# Mutational analysis of an antibody Fv designed against TusB

The target was the sulfurtransferase complex subunit TusB from Pseudomonadota: MLHIINKATPDASLEQCRTLIDPQQDAVLLMADGVLSALASYAYWPQSLAVFALSRDIEARAINAYLAPHIQIIDDAGFVALTEQHAQSISW

The starting Fv had the following sequence: VH: EVQLQQSGAELVRPGALVKLSCKASGFTSDFYALHWVKQRPEQGLELIGWINIENGKAIYDPKFQDKASITADTSSNTAYLQLSSLTSEDTAVYYCAREKYFFADYWGQGTTLTVSS VL: DIKMTQSPSSMSASLGESVTITCKASRDISGIFSWYQQKPWKSPKTLIYYTDHLADGVPSRFSGSGSGQDYSLTISSLESDDTATYYCLQLLSELLTFGSGTKLELK

This is the structural model for those sequences.
């Protein structure tokens, strides 16, 4: 299951997402303002979870140097590959 | 209901050691940053440091690196601030705080520490 | 370290007026920035996060703005209940830093 996060100020549904994710089967893709959840200062995503962030959105916000170390930065080709690897996706 | 409940006021002598607590309740997730903030009488807010609850790693402001130790017990949802070698400059109110939805915070009620000769 | 320079340190204003408090970061912090209100004898309370998002229960007469290094809090239609000290905070780096505070008193 691919979980897609595209907003900076998630509601209770994102907290629910975080509690329901299976780190062995699921992945998270951060795009747009959702990349702010990748900041090390926030400590939001567990280290065991595969978390990807879109490079153009990271660069647009100038936060490259502040990301949690387990966040994987991907370009548009990586985004397409990730969506092909997961038969189902949920946007939160 | 989300709540941060801090331990009661402390009166201690210089050179002593104290351990303050902050118990979290009503949160639906185990993955958060918990911050400790110091405020001396009629002074501003200063970050002491924070702890990643998932891995137990603490980050300290350099000013407090040799003063403070931040730990957590996930089984009881309680974070701790230990302060050592107390002096009158450690007389302050100590707050714990947690972020909600990235940047929104919950704050504890504060714990007053008085270091009296 | 990201230094936050908050001004003014104190101000007085009359009921119904508008005031603006400013914070300048020592580098671009990309809007990862919050405002807190602390009333006498109370814990701090989040007013605004991510530059301009109102926290729950905060009246719309509070507003935030800014980008890059420069951020401001505007309080319109001042009420007596707004007597407090206001702090800014950057949350971009792991060493979070507060501004020195602005004490607001109503005449």
């Amino acid at each position: 299951m691919l979980h897609i996060i595209n907003k900076a100020t998630p509601d209770a549904s994102l907290e629910q997402c975080r509690t329901l994710i299976d780190p062995q089967q699921d992945a998270v893709l951060l795009m747009a303002d959702g990349v702010l959840s990748a900041l090390a200062s926030y400590a939001y995503w567990p280290q065991s979870l595969a978390v990807f962030a879109l490079s153009r959105d990271i660069e647009a916000r100038a936060i490259n140097a502040y990301l949690a170390p387990h966040i994987q930065i991907i370009d548009d080709a990586g985004f397409v590959a990730l969506t092909e690897q997961h038969a189902q996706s949920i946007s939160w | 209901e989300v709540q941060l409940q801090q331990s009661g006021a402390e009166l201690v002598r210089p050179g002593a050691l104290v351990k303050l607590s902050c118990k979290a309740s009503g949160f639906t997730s185990d993955f958060y940053a918990l911050h400790w903030v110091k405020q001396r009488p009629e002074q501003g807010l200063e970050l002491i440091g924070w702890i990643n609850i998932e891995n137990g790693k603490a980050i300290y402001d350099p000013k407090f690196q040799d003063k403070a130790s931040i730990t957590a017990d996930t089984s009881s949802n309680t974070a701790y601030l230990q302060l050592s070698s107390l002096t009158s400059e450690d007389t302050a109110v100590y707050y714990c705080a947690r972020e909600k939805y990235f940047f929104a915070d919950y704050w504890g009620q504060g714990t007053t520490l008085t270091v009296s000769s | 370290d990201i230094k936050m320079t908050q001004s003014p340190s104190s101000m007085s204003a009359s009921l119904g007026e508008s005031v603006t408090i400013t914070c300048k970061a020592s580098r671009d912090i990309s809007g990862i920035f919050s405002w807190y209100q602390q009333k006498p004898w109370k814990s701090p309370k989040t007013l605004i996060y991510y530059t301009d998002h109102l926290a729950d229960g905060v009246p719309s007469r509070f507003s935030g703005s800014g980008s890059g290094q420069d951020y401001s809090l505007t309080i319109s239609s001042l009420e007596s209940d707004d007597t407090a000290t206001y702090y800014c905070l950057q949350l971009l780096s792991e060493l979070l830093t507060f501004g020195s505070g602005t004490k607001l008193e109503l005449k």

Residues were numbered sequentially along each chain, not by an antibody scheme; antibody residues carry the prefix VH or VL, and unprefixed residues belong to TusB. All structures and changes in binding were computed rather than measured.

In the starting model, CDR-H3 lay across the site, with VH Phe102 among Ala8, Thr9, Pro10, Leu14, Leu36, Ser37 and Tyr42. The other VH loops reached Arg18, Ser41, Pro46 and Gln47, while VL covered a surface including Leu36, Leu39, Arg61 and Tyr66. Each variant was made from, and compared with, the best design so far, termed the parent.

## 1. VH Phe31Glu

VH Phe31Glu reduced predicted binding. The glutamate kept the phenylalanine's contact with Pro46 and formed a salt bridge to Arg18. However, VH Phe102 lost contact with Pro10 and Ser37, which may have outweighed the new charge pair.

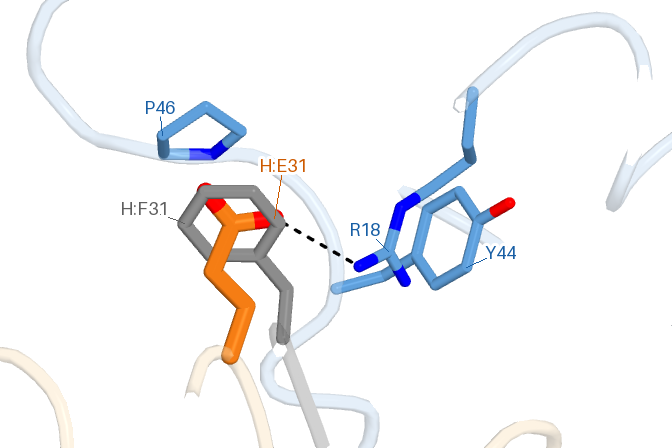
VH Phe31Glu near Arg18, Tyr44 and Pro46, with the old side chain gray, the new one orange and TusB residues blue. Each close-up shows one of several predicted models, with close polar atoms joined by dashes; the text goes by what most predictions agree on, which may be fewer bonds.

## 2. VH Ser29Leu + VH Phe102Lys + VL Glu94Asn

Predicted binding was sharply reduced by this combination, and the Fv could not be placed reliably. In the parent, VH Ser29 had hydrogen-bonded to Arg18, VL Glu94 had touched Ala40, and VH Phe102 had occupied a largely nonpolar patch. A charge in that patch was a plausible cause, although it was not isolated.

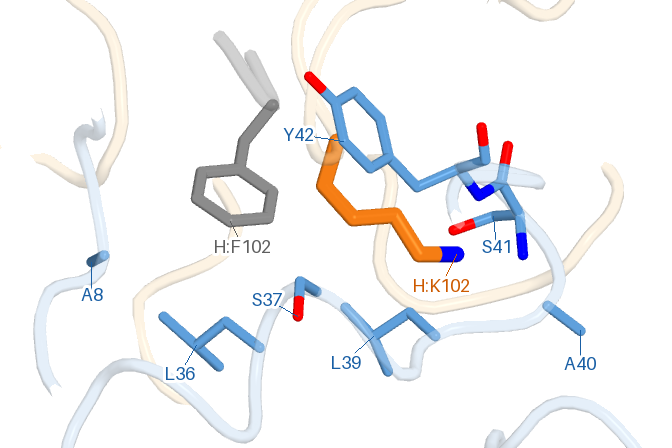
VH Phe102Lys, superimposed on the parent's pose, near Ala8, Leu36 and Tyr42.

## 3. VH Glu54Trp

With VH Glu54Trp, predicted binding was essentially unchanged. The tryptophan kept Pro46 but traded Gln47 for packing against Arg18, Tyr44 and Trp45 and hydrogen bonds to the Ala43 and Tyr44 backbone. Losses elsewhere, including the bond from VH Ser29 to Arg18, perhaps offset these gains. The parent was retained.

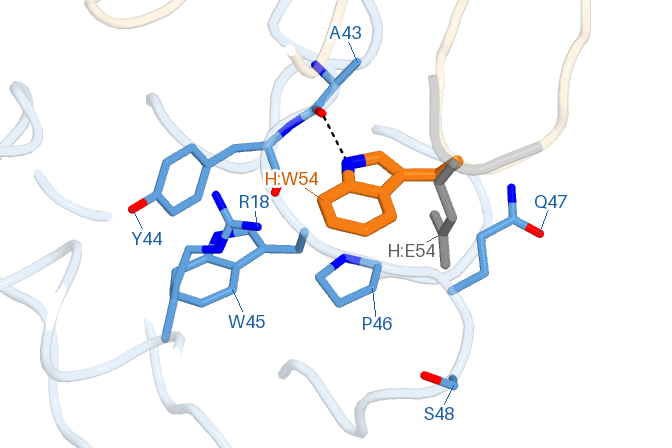
VH Glu54Trp beside Arg18 and the segment from Ala43 to Ser48.

## 4. VL Leu91Thr + VL Leu92Ser

This pair greatly reduced predicted binding. The VL Leu91 backbone had hydrogen-bonded to Ser41 and VL Leu92 had rested against Tyr66, whereas the variant yielded no dependable binding geometry. Small polar side chains presumably supported CDR-L3 poorly against this hydrophobic surface.

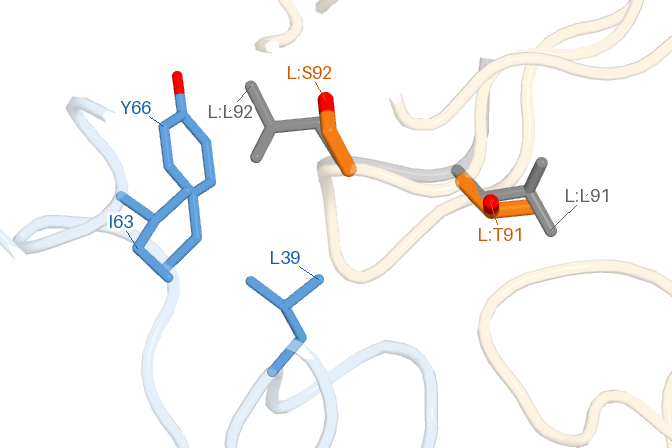
VL Leu91Thr + VL Leu92Ser, overlaid on the parent's pose, with Leu39, Ile63 and Tyr66.

## 5. VL Glu94Gln

VL Glu94Gln left predicted binding about the same and was not adopted on its own. The glutamine preserved the Ala40 contact and added Ser41, suggesting that the negative charge was dispensable.

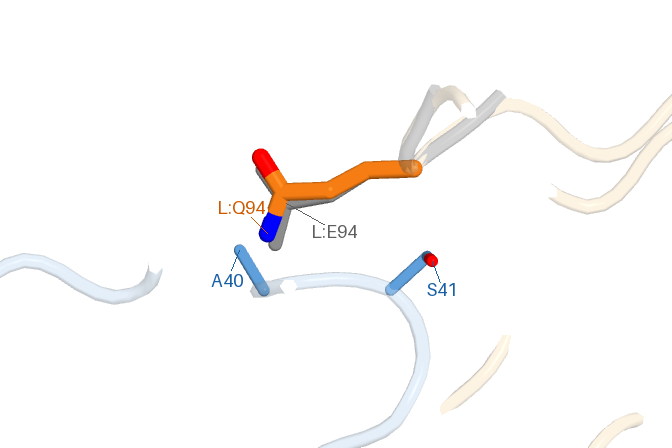
VL Glu94Gln beside Ala40 and Ser41.

## 6. VH Phe102Arg

The single mutation VH Phe102Arg reduced predicted binding severely. The phenylalanine had packed among residues including Ala8, Leu36 and Tyr42, but with arginine no trustworthy complex emerged. As with the lysine-containing variant, the likely difficulty was burying a charge in a nonpolar patch.

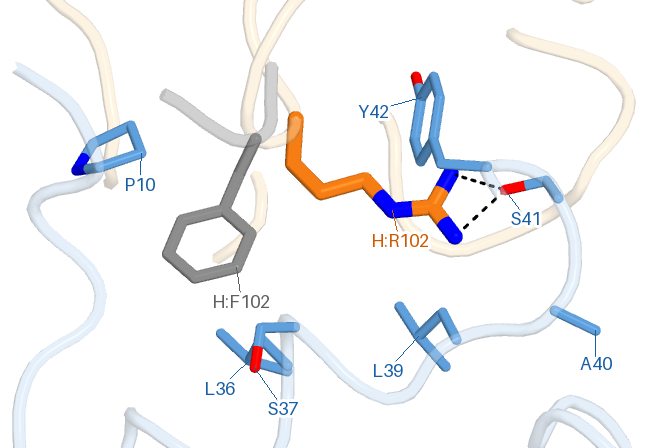
VH Phe102Arg near Pro10, Leu36 and Tyr42.

## 7. VH Glu99Phe + VL Ile32Leu + VL Glu94Gln

Together these mutations improved predicted binding, and the variant became the parent. Their own contacts did not explain the gain: VH Phe99 only grazed Tyr42, where the glutamate had packed; VL Leu32 kept Leu36 but lost Leu39; and VL Gln94 brushed Ala40, Ser41 and Tyr66. Nearby, VH Trp50 gained Ala40, VL Ser30 moved onto Leu36, and the VL Arg27 hydrogen bond shifted from Tyr66 to the Arg61 backbone. No single mutation could be credited.

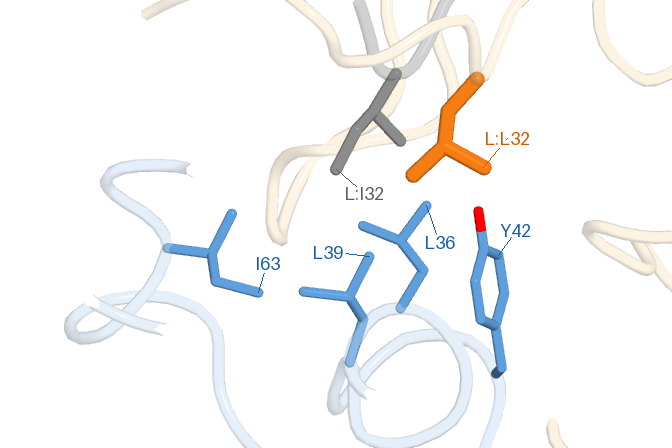
VL Ile32Leu with Leu36, Leu39, Tyr42 and Ile63.

## 8. VL Tyr50Gln

A large reduction in predicted binding followed VL Tyr50Gln. The tyrosine had packed against Ala8, and without it the orientation of the Fv became uncertain. Its broad ring may have supported the interface more than that modest contact implied.

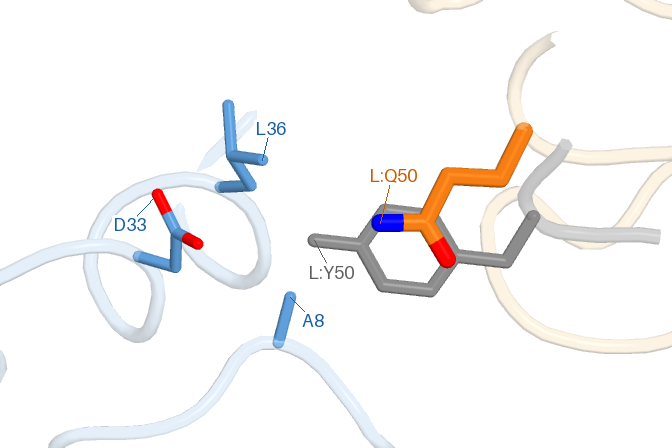
VL Tyr50Gln near Ala8, Asp33 and Leu36.

## 9. VH Asn55Gln + VL His53Tyr

Predicted binding was reduced in this double mutant. VL Tyr53 preserved the histidine's contact with Pro10, but VH Gln55 met Gln47 more loosely than the asparagine had. VH Phe31 and VH Glu54 both lost Pro46, and the latter also lost its bond to the Gln47 backbone, suggesting that this edge had loosened.

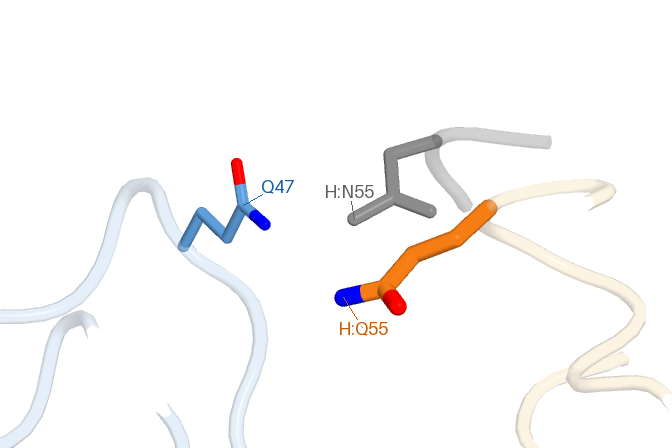
VH Asn55Gln beside Gln47.

## 10. VL Ser93Gly

VL Ser93Gly improved predicted binding and was carried forward. The serine had leaned on Tyr66, whereas the glycine backbone hydrogen-bonded to Ser41. VL Ile2 now reached Tyr66 and VH Phe103 reached Pro10, although VH Ser29 lost its bond to Arg18. Glycine's conformational freedom probably let CDR-L3 settle more favorably.

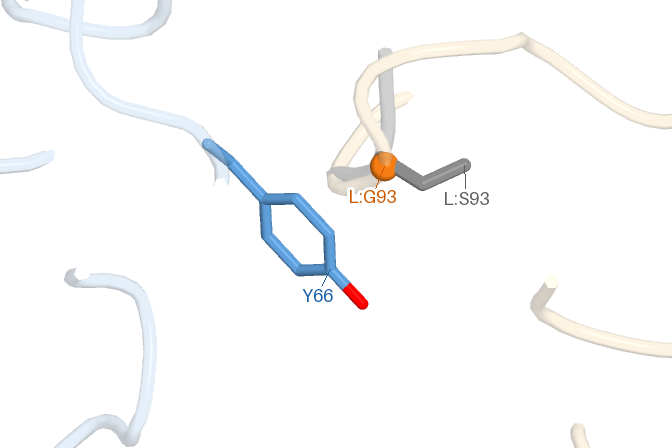
VL Ser93Gly beside Tyr66.

## 11. VH Glu54Asn + VL Ser30Tyr + VL Tyr50Ile

This triple mutant showed strongly reduced predicted binding. VL Tyr30 kept Leu36 and added Arg61, but VH Asn54 no longer held Pro46 or Gln47. VL Ile50 merely skimmed Thr9, where the tyrosine had covered Ala8 and Pro10. The result was consistent with a need for that ring, without isolating it.

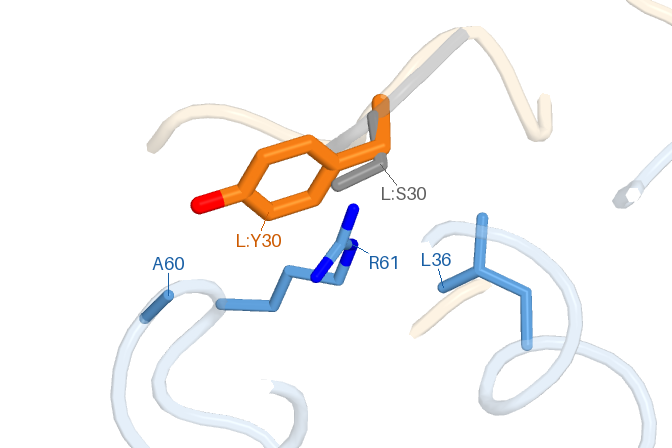
VL Ser30Tyr near Leu36, Ala60 and Arg61.

## 12. VH Ser29Phe + VH Tyr101Asp

These two mutations reduced predicted binding by a wide margin. In the parent, VH Tyr101 had packed against Ser41 and Tyr42 and hydrogen-bonded to both; the aspartate offered only a bond from its backbone to Tyr44. VH Phe29 lost the serine's faint contact with Arg18. Removal of the tyrosine seemed the likelier cause.

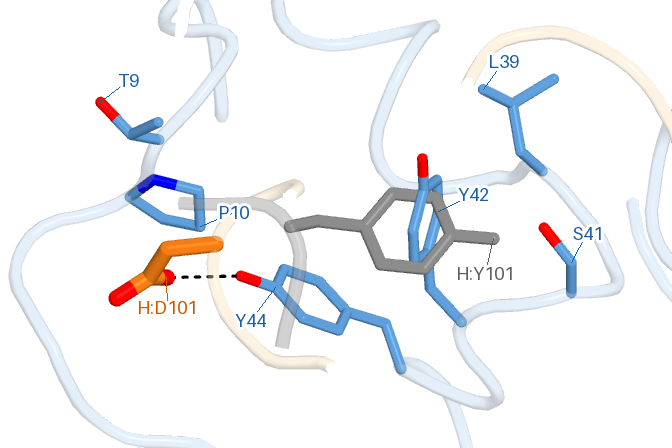
VH Tyr101Asp near Ser41, Tyr42 and Tyr44.

## 13. VL His53Lys

Predicted binding was practically unaltered by VL His53Lys, so the parent was kept. The lysine gave up the Pro10 contact and found no lasting partner, while VH Ser29 regained its bond to Arg18. The histidine's contact therefore appeared minor or easily offset.

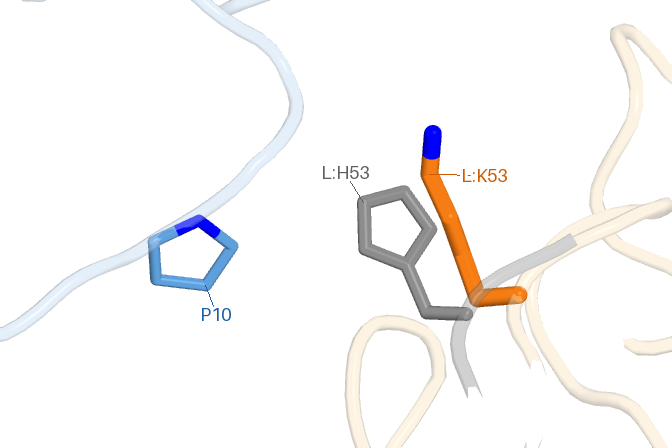
VL His53Lys near Pro10.

## 14. VH Phe31Val + VH Lys100Gly

Predicted binding was improved by this pair, which entered the parent. VH Phe31 had packed against Arg18 and Pro46; the valine touched Thr19 and Pro46 and bonded to Arg18 through its backbone. VH position 100 only grazed Tyr42 before and after, but neighboring VH Tyr101 gained a hydrogen bond to the Ser41 backbone. A closer CDR-H1 fit, a more flexible CDR-H3, or both could have been responsible.

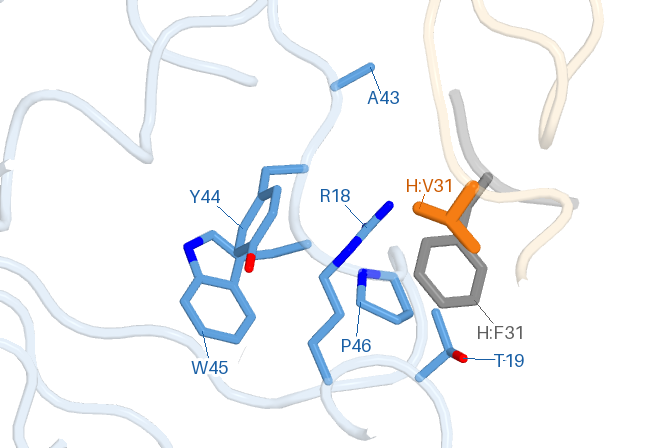
VH Phe31Val near Arg18, Thr19 and Pro46.

## 15. VH Glu54Asp + VH Gly100Arg

Combining these mutations reduced predicted binding. The shorter VH Asp54 kept the bond to the Gln47 backbone but lost the packing against Pro46 and Gln47. VH Arg100 formed a salt bridge with Glu15, while VH Tyr101 lost its bond to the Ser41 backbone. The added charge pair apparently did not compensate.

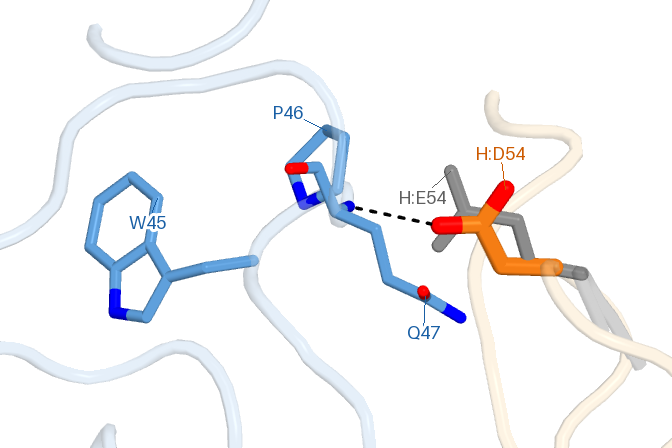
VH Glu54Asp beside Trp45, Pro46 and Gln47.

## 16. VH Ser29Lys + VH Phe102Tyr + VL Leu32Ile

In this variant predicted binding was much reduced. VH Lys29 met Arg18 more fully and VL Ile32 regained Leu39, but VH Tyr102 exchanged Tyr42 for Thr9. Hydrogen bonds to the Ser41 and Arg61 backbones also disappeared. The added hydroxyl may have fitted the nonpolar patch poorly, although the other mutations could have contributed.

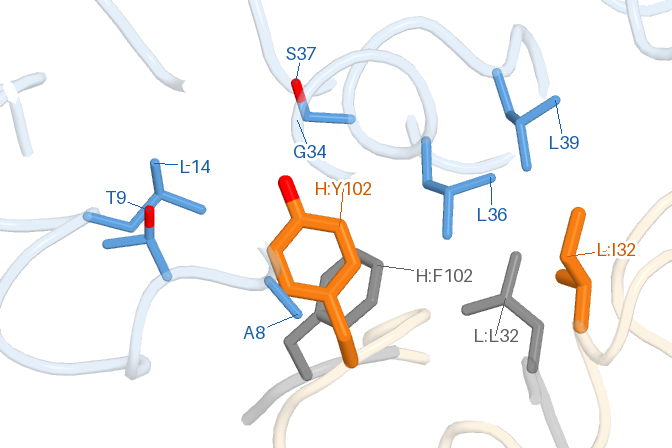
VH Phe102Tyr + VL Leu32Ile near Ala8, Thr9, Leu36 and Leu39.

## 17. VH Val31Tyr + VL Arg27Leu + VL Leu92Ile

The three mutations together reduced predicted binding. VH Tyr31 kept its backbone bond to Arg18 but lost Thr19, VL Ile92 lost Tyr66, and VL Leu27 could not replace the arginine's hydrogen bonds to the Arg61 and Ala62 backbone. Any of these losses may have mattered.

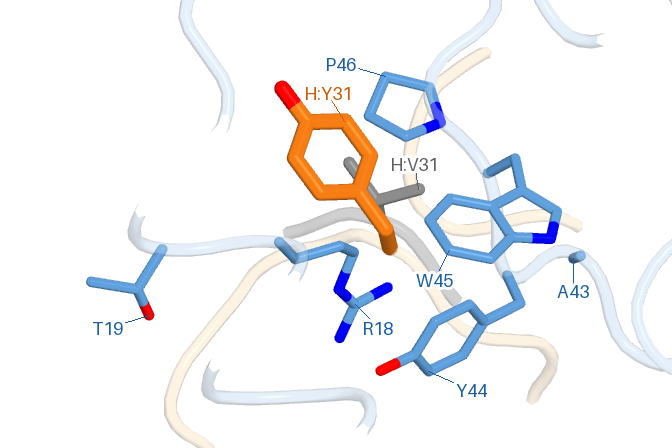
VH Val31Tyr near Arg18, Thr19 and Pro46.

## 18. VL Arg27Ile

On its own, VL Arg27Ile reduced predicted binding. The arginine's bonds to the Arg61 and Ala62 backbone gave way to a glancing contact with Tyr66, as had happened with leucine. New packing elsewhere on Leu36 and Leu39 apparently did not make up for the missing hydrogen-bond donor.

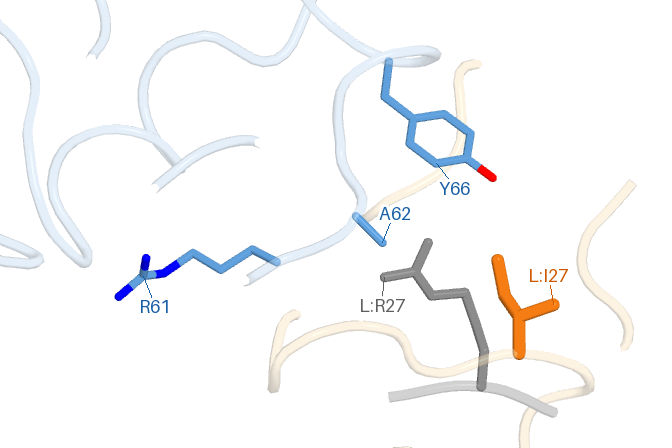
VL Arg27Ile with Arg61, Ala62 and Tyr66.

## Final design and requirements of the site

The best design was variant 14: VH: EVQLQQSGAELVRPGALVKLSCKASGFTSDVYALHWVKQRPEQGLELIGWINIENGKAIYDPKFQDKASITADTSSNTAYLQLSSLTSEDTAVYYCARFGYFFADYWGQGTTLTVSS VL: DIKMTQSPSSMSASLGESVTITCKASRDISGLFSWYQQKPWKSPKTLIYYTDHLADGVPSRFSGSGSGQDYSLTISSLESDDTATYYCLQLLGQLLTFGSGTKLELK

It carried VH Phe31Val + VH Glu99Phe + VH Lys100Gly + VL Ile32Leu + VL Ser93Gly + VL Glu94Gln. Its predicted binding was greatly improved over the starting Fv, and its interface was modelled with confidence.

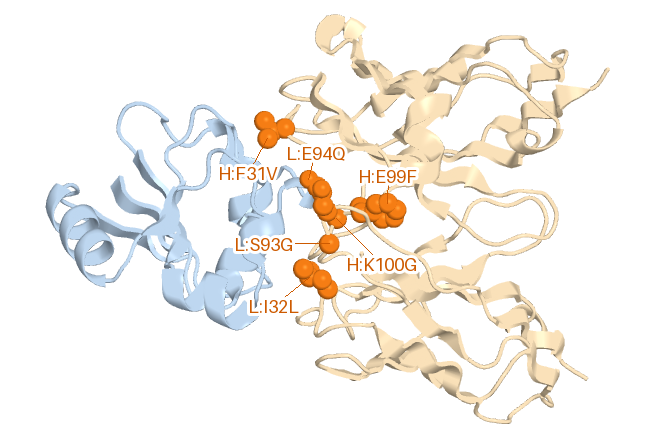
The final complex, with TusB pale blue, the Fv pale orange and side chains that differ from the start as orange spheres.

The predictions favored an aromatic and aliphatic core: VH Phe102 against Ala8, Leu36 and Tyr42, VH Tyr101 packing and hydrogen-bonding at Ser41, VL Tyr50 on Ala8, and VL Leu92 among Leu39, Ile63 and Tyr66. VH Trp50 and VH Phe103 added packing but were never varied. At the rim, the models preferred long polar side chains able to reach the TusB backbone, namely VL Arg27 at Arg61 and Ala62, and VH Glu54 at Gln47, although tryptophan was tolerated in place of that glutamate. Small residues were favored at VL position 93 and, jointly, at VH positions 31 and 100, where they accompanied new backbone hydrogen bonds.

The predictions argued against placing a positive charge at VH position 102, removing the ring of VL Tyr50, or making VL position 27 aliphatic. Combined mutations also cautioned against replacing VH Tyr101, shortening VH Glu54, or making VL positions 91 and 92 polar. Overall, they favored close nonpolar packing and backbone hydrogen bonds over added salt bridges to Glu15 or Arg18.